# Nanobody design against an Amycolatopsis pyridoxamine 5'-phosphate oxidase N-terminal domain-containing protein

Target sequence: MSGIELSQDVTDRLGKEAVAWLVTVNAKGQPQASPVWYLWHGGALWVQSQPDVGKTRNIGTNPKVAFHLDGDGRGGGIVSIDATAELGGTPSEGYREAYAAKYEHLITGALKTTVEGFFDDYSVPIAITPARVRAW

Starting nanobody, numbered sequentially along the chain: EVQLVESGGGLVQAGGSLGLSCSASGLDIKYDIMGWYRQAPGKQREFVARILNKKSIIYADTVKGRFTISRDNAKNTVYLQMNSLKPEDTAVYYCSSVRIPQTEYWGQGTLVTVSS

Every structure and binding effect described here is computed, not measured.

## The CDRs around target W37 and L111

The mutant combining I33M, R50D and P101I is expected to weaken the complex, so the starting design remains the incumbent, the best so far. Originally, binder I33 rests on target L111, R50 hydrogen-bonds to target T113, and P101 sits against target V19, P35 and W37. The mutant has no reliable pose, and the charge reversal cannot be separated from the other changes.

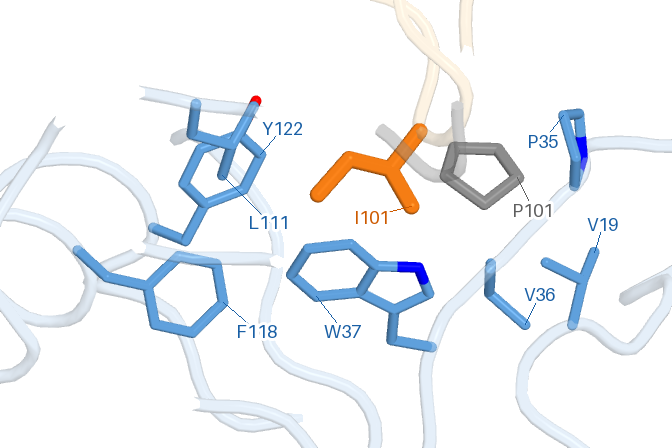
P101I near target V19, P35 and W37, with the old side chain gray, the new one orange and target residues blue. Throughout, dashed lines are the polar contacts of just the one model drawn; only those that persist from model to model count as bonds in the text.

With K30F, I33P and Q102D, predicted binding gets worse. Binder K30 has no lasting contact to lose, but I33 meets target L111 and Q102 meets target L106. Proline restricts the backbone and aspartate brings charge toward a leucine. Either might hurt, though the mutant's placement is too uncertain to tell.

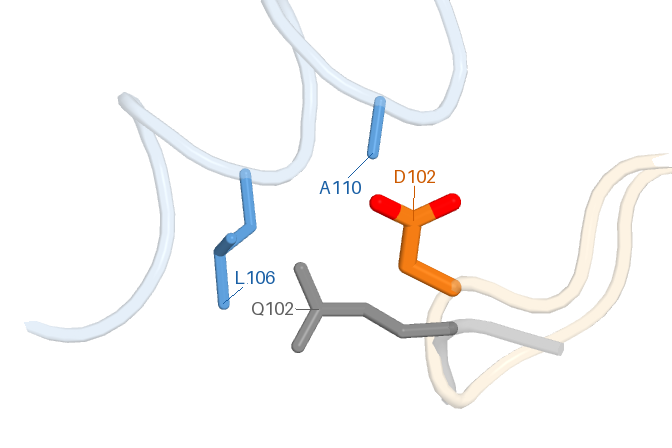
Q102D beside target L106 and A110.

The binder bearing L52I, I100L and P101K is modelled to engage less tightly than the incumbent. Its L52 normally lies against target Q50 and D121, while I100 nestles among target W37, L111, F118 and Y122. Lysine seems ill suited to the nonpolar surroundings of P101, but no dependable pose supports that inference.

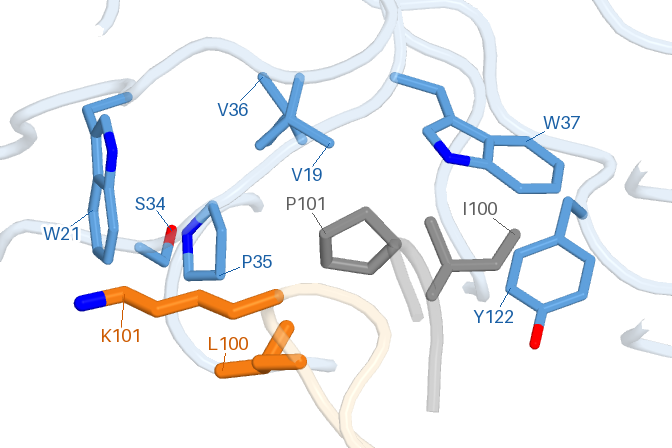
I100L and P101K laid onto the incumbent's pose, near target V19, P35, W37 and Y122.

## CDR2 and its neighbours, facing target T113 and D121

I58R is expected to strengthen the complex, and this mutant becomes the incumbent. In CDR2, isoleucine lies against target T113, whereas arginine only grazes target K112 and T113. Binder Q102 also loosens from target L106. These contacts do not explain the gain, although binder R50 now forms a salt bridge with target D121.

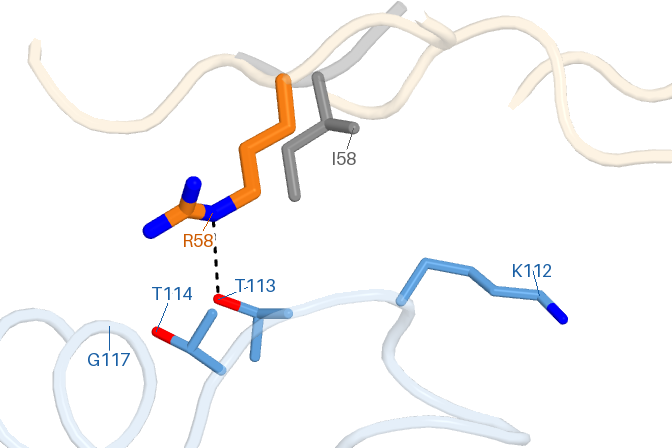
I58R beside target K112, T113, T114 and G117.

For R50Y, R58Y and I100P together, predicted binding gets much worse. The mutant gives up the charge that pairs with target D121, replaces the lightly touching R58, and puts proline where I100 fills a hydrophobic patch. It cannot be placed with confidence, and the responsible mutation is unknown.

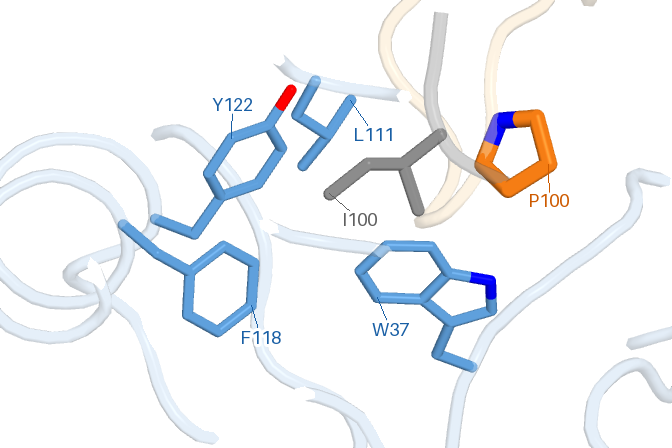
I100P among target W37, L111, F118 and Y122.

The binder bearing L52T is predicted to hold the target far less tightly than the incumbent does. Threonine is shorter and more polar than the leucine lying against target Q50 and D121. This particular arrangement of the loops may rely on leucine's reach, but no trustworthy pose shows what threonine does.

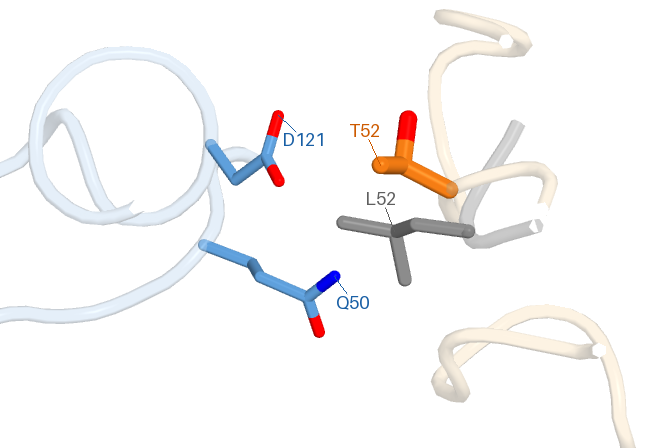
L52T beside target Q50 and D121.

S56V is expected to weaken the complex greatly. Binder S56 hydrogen-bonds to target D121, and valine has no hydroxyl to offer. A nonpolar branch beside that carboxylate is a plausible cost here, although the mutant's position is unresolved.

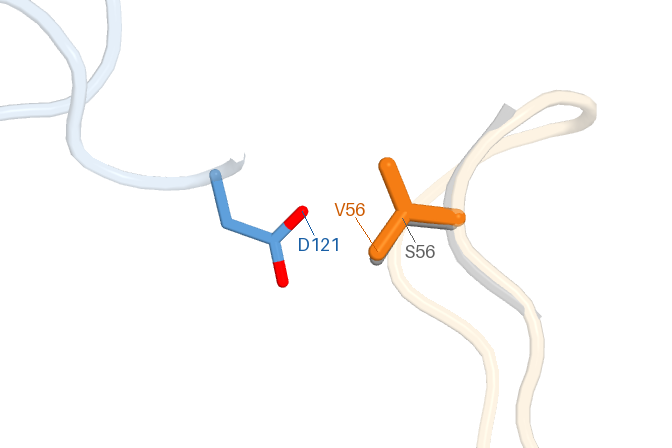
S56V laid onto the incumbent's pose, next to target D121.

When it comes to I33L, computed binding gets worse. The mutation keeps the size and hydrophobicity of the CDR1 side chain on target L111 and moves only its branch point. Shape may matter in this background, but the model offers no firm pose to examine.

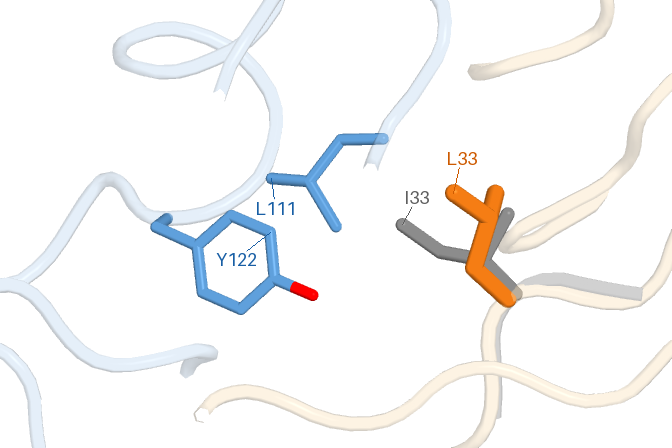
I33L near target L111 and Y122.

The mutant carrying R50F, I100L and P101S engages far less tightly than the incumbent in the prediction. It removes the salt bridge to target D121, reshapes residue 100, and puts a small polar residue where proline covers target V19, P35, V36 and W37. With no settled pose, these possible costs cannot be ranked.

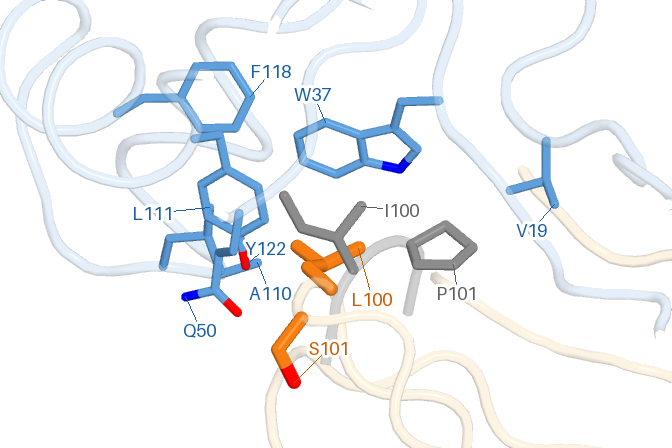
I100L and P101S near target V19, W37, L111, F118 and Y122.

R50K with L52S is expected to weaken the complex. Lysine keeps the charge facing target D121 but lacks arginine's broad hydrogen-bonding group, and serine has little of the bulk that L52 sets against target Q50 and D121. The pose is uncertain, and keeping the charge does not protect this pair of mutations.

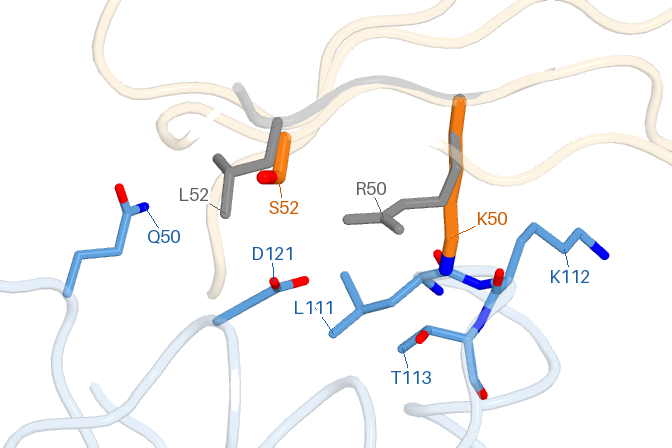
R50K and L52S laid onto the incumbent's pose, near target Q50, T113 and D121.

With R50Y and V98P, predicted binding becomes far worse, and no convincing pose emerges. Tyrosine cannot reproduce the salt bridge to target D121, while proline may distort the base of CDR3, where V98 meets target L111. Every replacement of R50 so far has come with other mutations, so its own importance stays unproven.

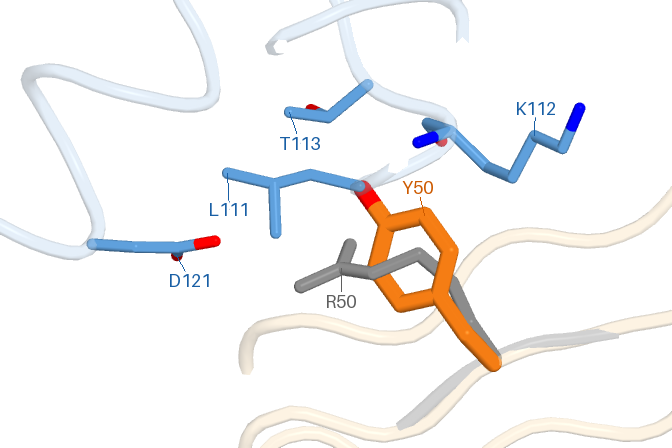
R50Y laid onto the incumbent's pose, near target L111, K112, T113 and D121.

## CDR3 and CDR1, from target L106 to Q50

The binder bearing Q102L is predicted to engage more tightly than the incumbent, and takes its place. Glutamine only brushes target W37 and L106, while leucine settles against both and reaches target A110 and L111. The gain probably comes from burying a nonpolar side chain on a nonpolar surface.

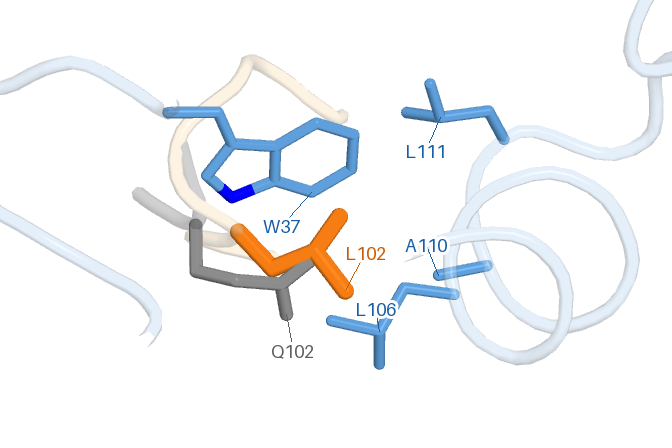
Q102L among target W37, L106, A110 and L111.

D32Y, I33L and R58V together are expected to strengthen the complex greatly, and all are carried forward. Binder Y32 skims target Q50, where aspartate had no steady partner. Residue 33 moves from target L111 to T113, and V58 lightly touches target K112, T113 and T114.

Elsewhere, binder Y31 packs against target Q50, R99 hydrogen-bonds to it, and L52 leaves it for target G117. The R50 salt bridge and binder Y37's contact with target K112 disappear. No one mutation can be credited, and since I33L scored against the design when tried alone, its effect appears to depend on context.

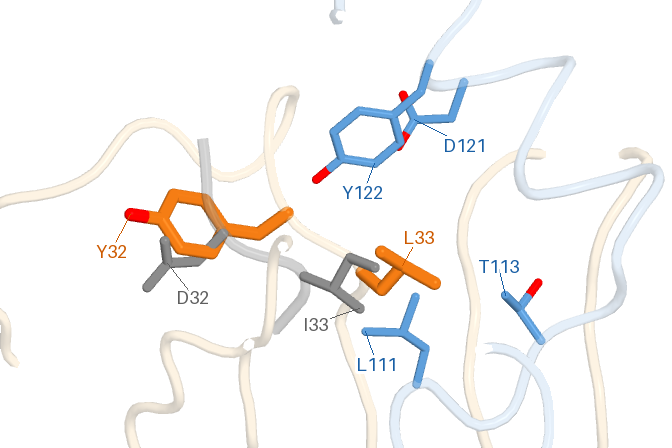
I33L and D32Y with target L111, T113, D121 and Y122.

For L33S, modelled binding gets worse. Serine trades leucine's packing on target T113 for a hydrogen bond to the backbone of target L111. Binder L52 shifts from target G117 to T113, and hydrogen bonds from binder R50 to the target L111 backbone and from the P101 backbone to target W37 are lost. The new bond apparently does not repay those losses.

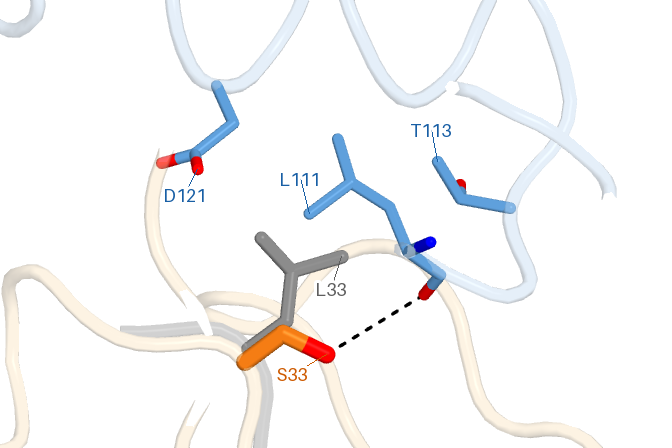
L33S near target L111, T113 and D121.

The binder bearing Y31G is predicted to grip far less tightly than the incumbent. Tyrosine lies against target Q50 and V53, hydrogen-bonding to the target D52 backbone and, through its own backbone, to Q50. Glycine merely grazes target Q50 and Y122, and the pose shifts. Binder L33 returns to target L111 and S56 regains its bond to target D121, but R99 lets go of target Q50 and L52 of target G117. The tyrosine probably anchors the binder's orientation.

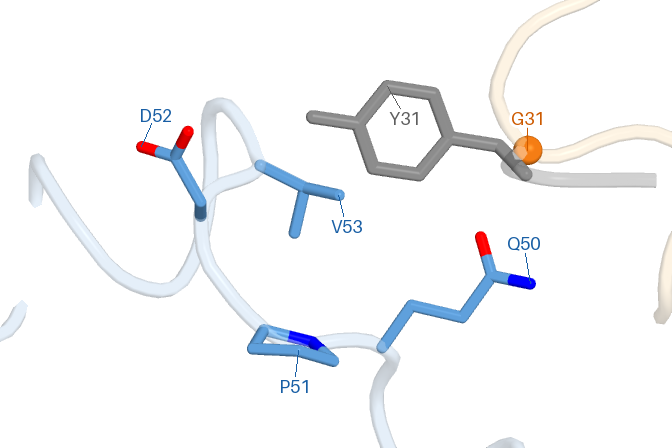
Y31G beside target Q50, P51, D52 and V53.

## CDR2 against target G117 to D121

L52T with V98I is expected to strengthen the complex greatly, making this mutant the incumbent. Binder I98 keeps valine's contact with target L111. T52 only lightly touches target T113, G117 and D121, where leucine pressed on the latter two. Binder N53 and K54 gain backbone hydrogen bonds to target D121, and K54 rests against target D120, while P101 loses its backbone bond to target W37.

The smaller threonine may let CDR2 approach more closely. However, L52T alone was strongly unfavorable in the earlier background, so the benefit could depend on I98 or the intervening mutations.

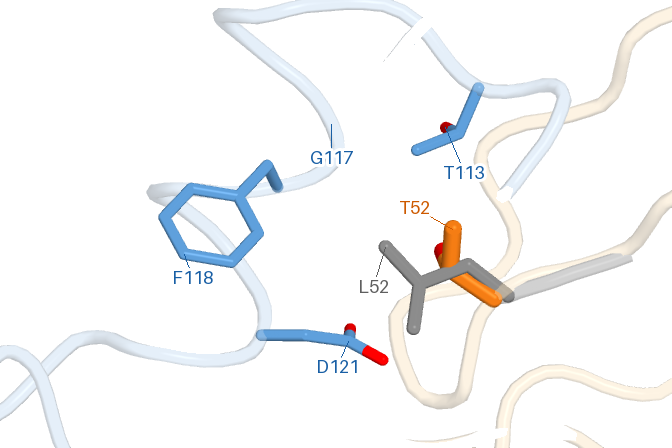
L52T beside target T113, G117, F118 and D121.

With T52R, predicted binding gets much worse. Arginine lies against target D121 and forms a salt bridge with it, binder R50 bonds to the backbone of target A110, and L102 gains contact with target L106. Yet binder N53 and K54 lose their backbone bonds to target D121, and K54 leaves target D120. The long side chain seems to displace a more valuable loop contact.

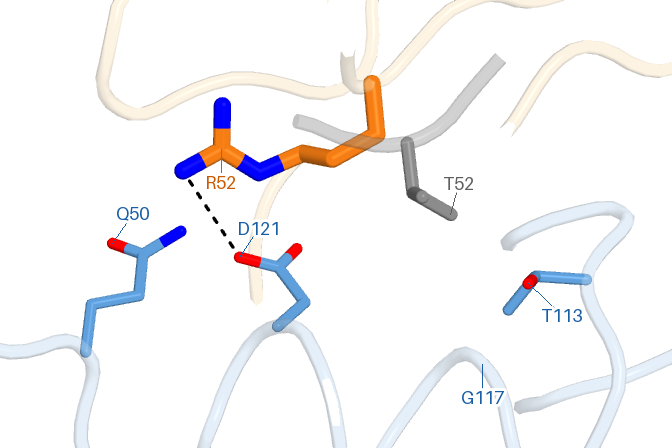
T52R near target Q50, T113, G117 and D121.

## The interface as a whole

The best design carries D32Y, I33L, L52T, I58V, V98I and Q102L. It has a confidently modelled interface and is predicted to bind far better than the start.

Final sequence: EVQLVESGGGLVQAGGSLGLSCSASGLDIKYYLMGWYRQAPGKQREFVARITNKKSIVYADTVKGRFTISRDNAKNTVYLQMNSLKPEDTAVYYCSSIRIPLTEYWGQGTLVTVSS

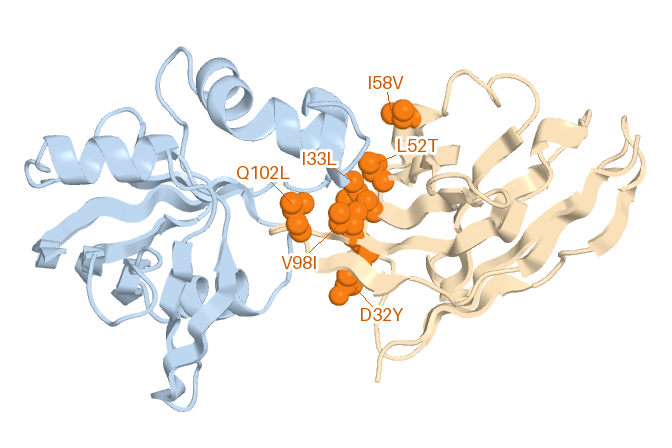
The final complex, with the target pale blue, the binder pale orange and side chains that differ from the start as orange spheres.

The predictions favor a nonpolar CDR3 over the target surface around W37 and L111. Binder I98, I100, P101 and L102 cover it, with I100 reaching target F118 and Y122. Leucine at 102 is supported by a single mutation, whereas I100 and P101 were only replaced in combinations, all unfavorable.

In CDR1, they favor tyrosine at 31 against target Q50 and V53, with binder R99 also bonding to Q50, and leucine over serine at 33 against target T113. In CDR2, the final arrangement pairs a compact residue at 52 with backbone bonds from N53 and K54 to target D121. Binder R50 bonds to the target L111 backbone and, with framework F47, lies against target K112.

The predictions argue against stripping the side chain at 31, placing valine at 56 where serine meets target D121, or adding a salt bridge at the expense of CDR2's backbone bonds. Choices at 33 and 52 need to be judged in their current background, because the same mutations appear in both favored and disfavored designs.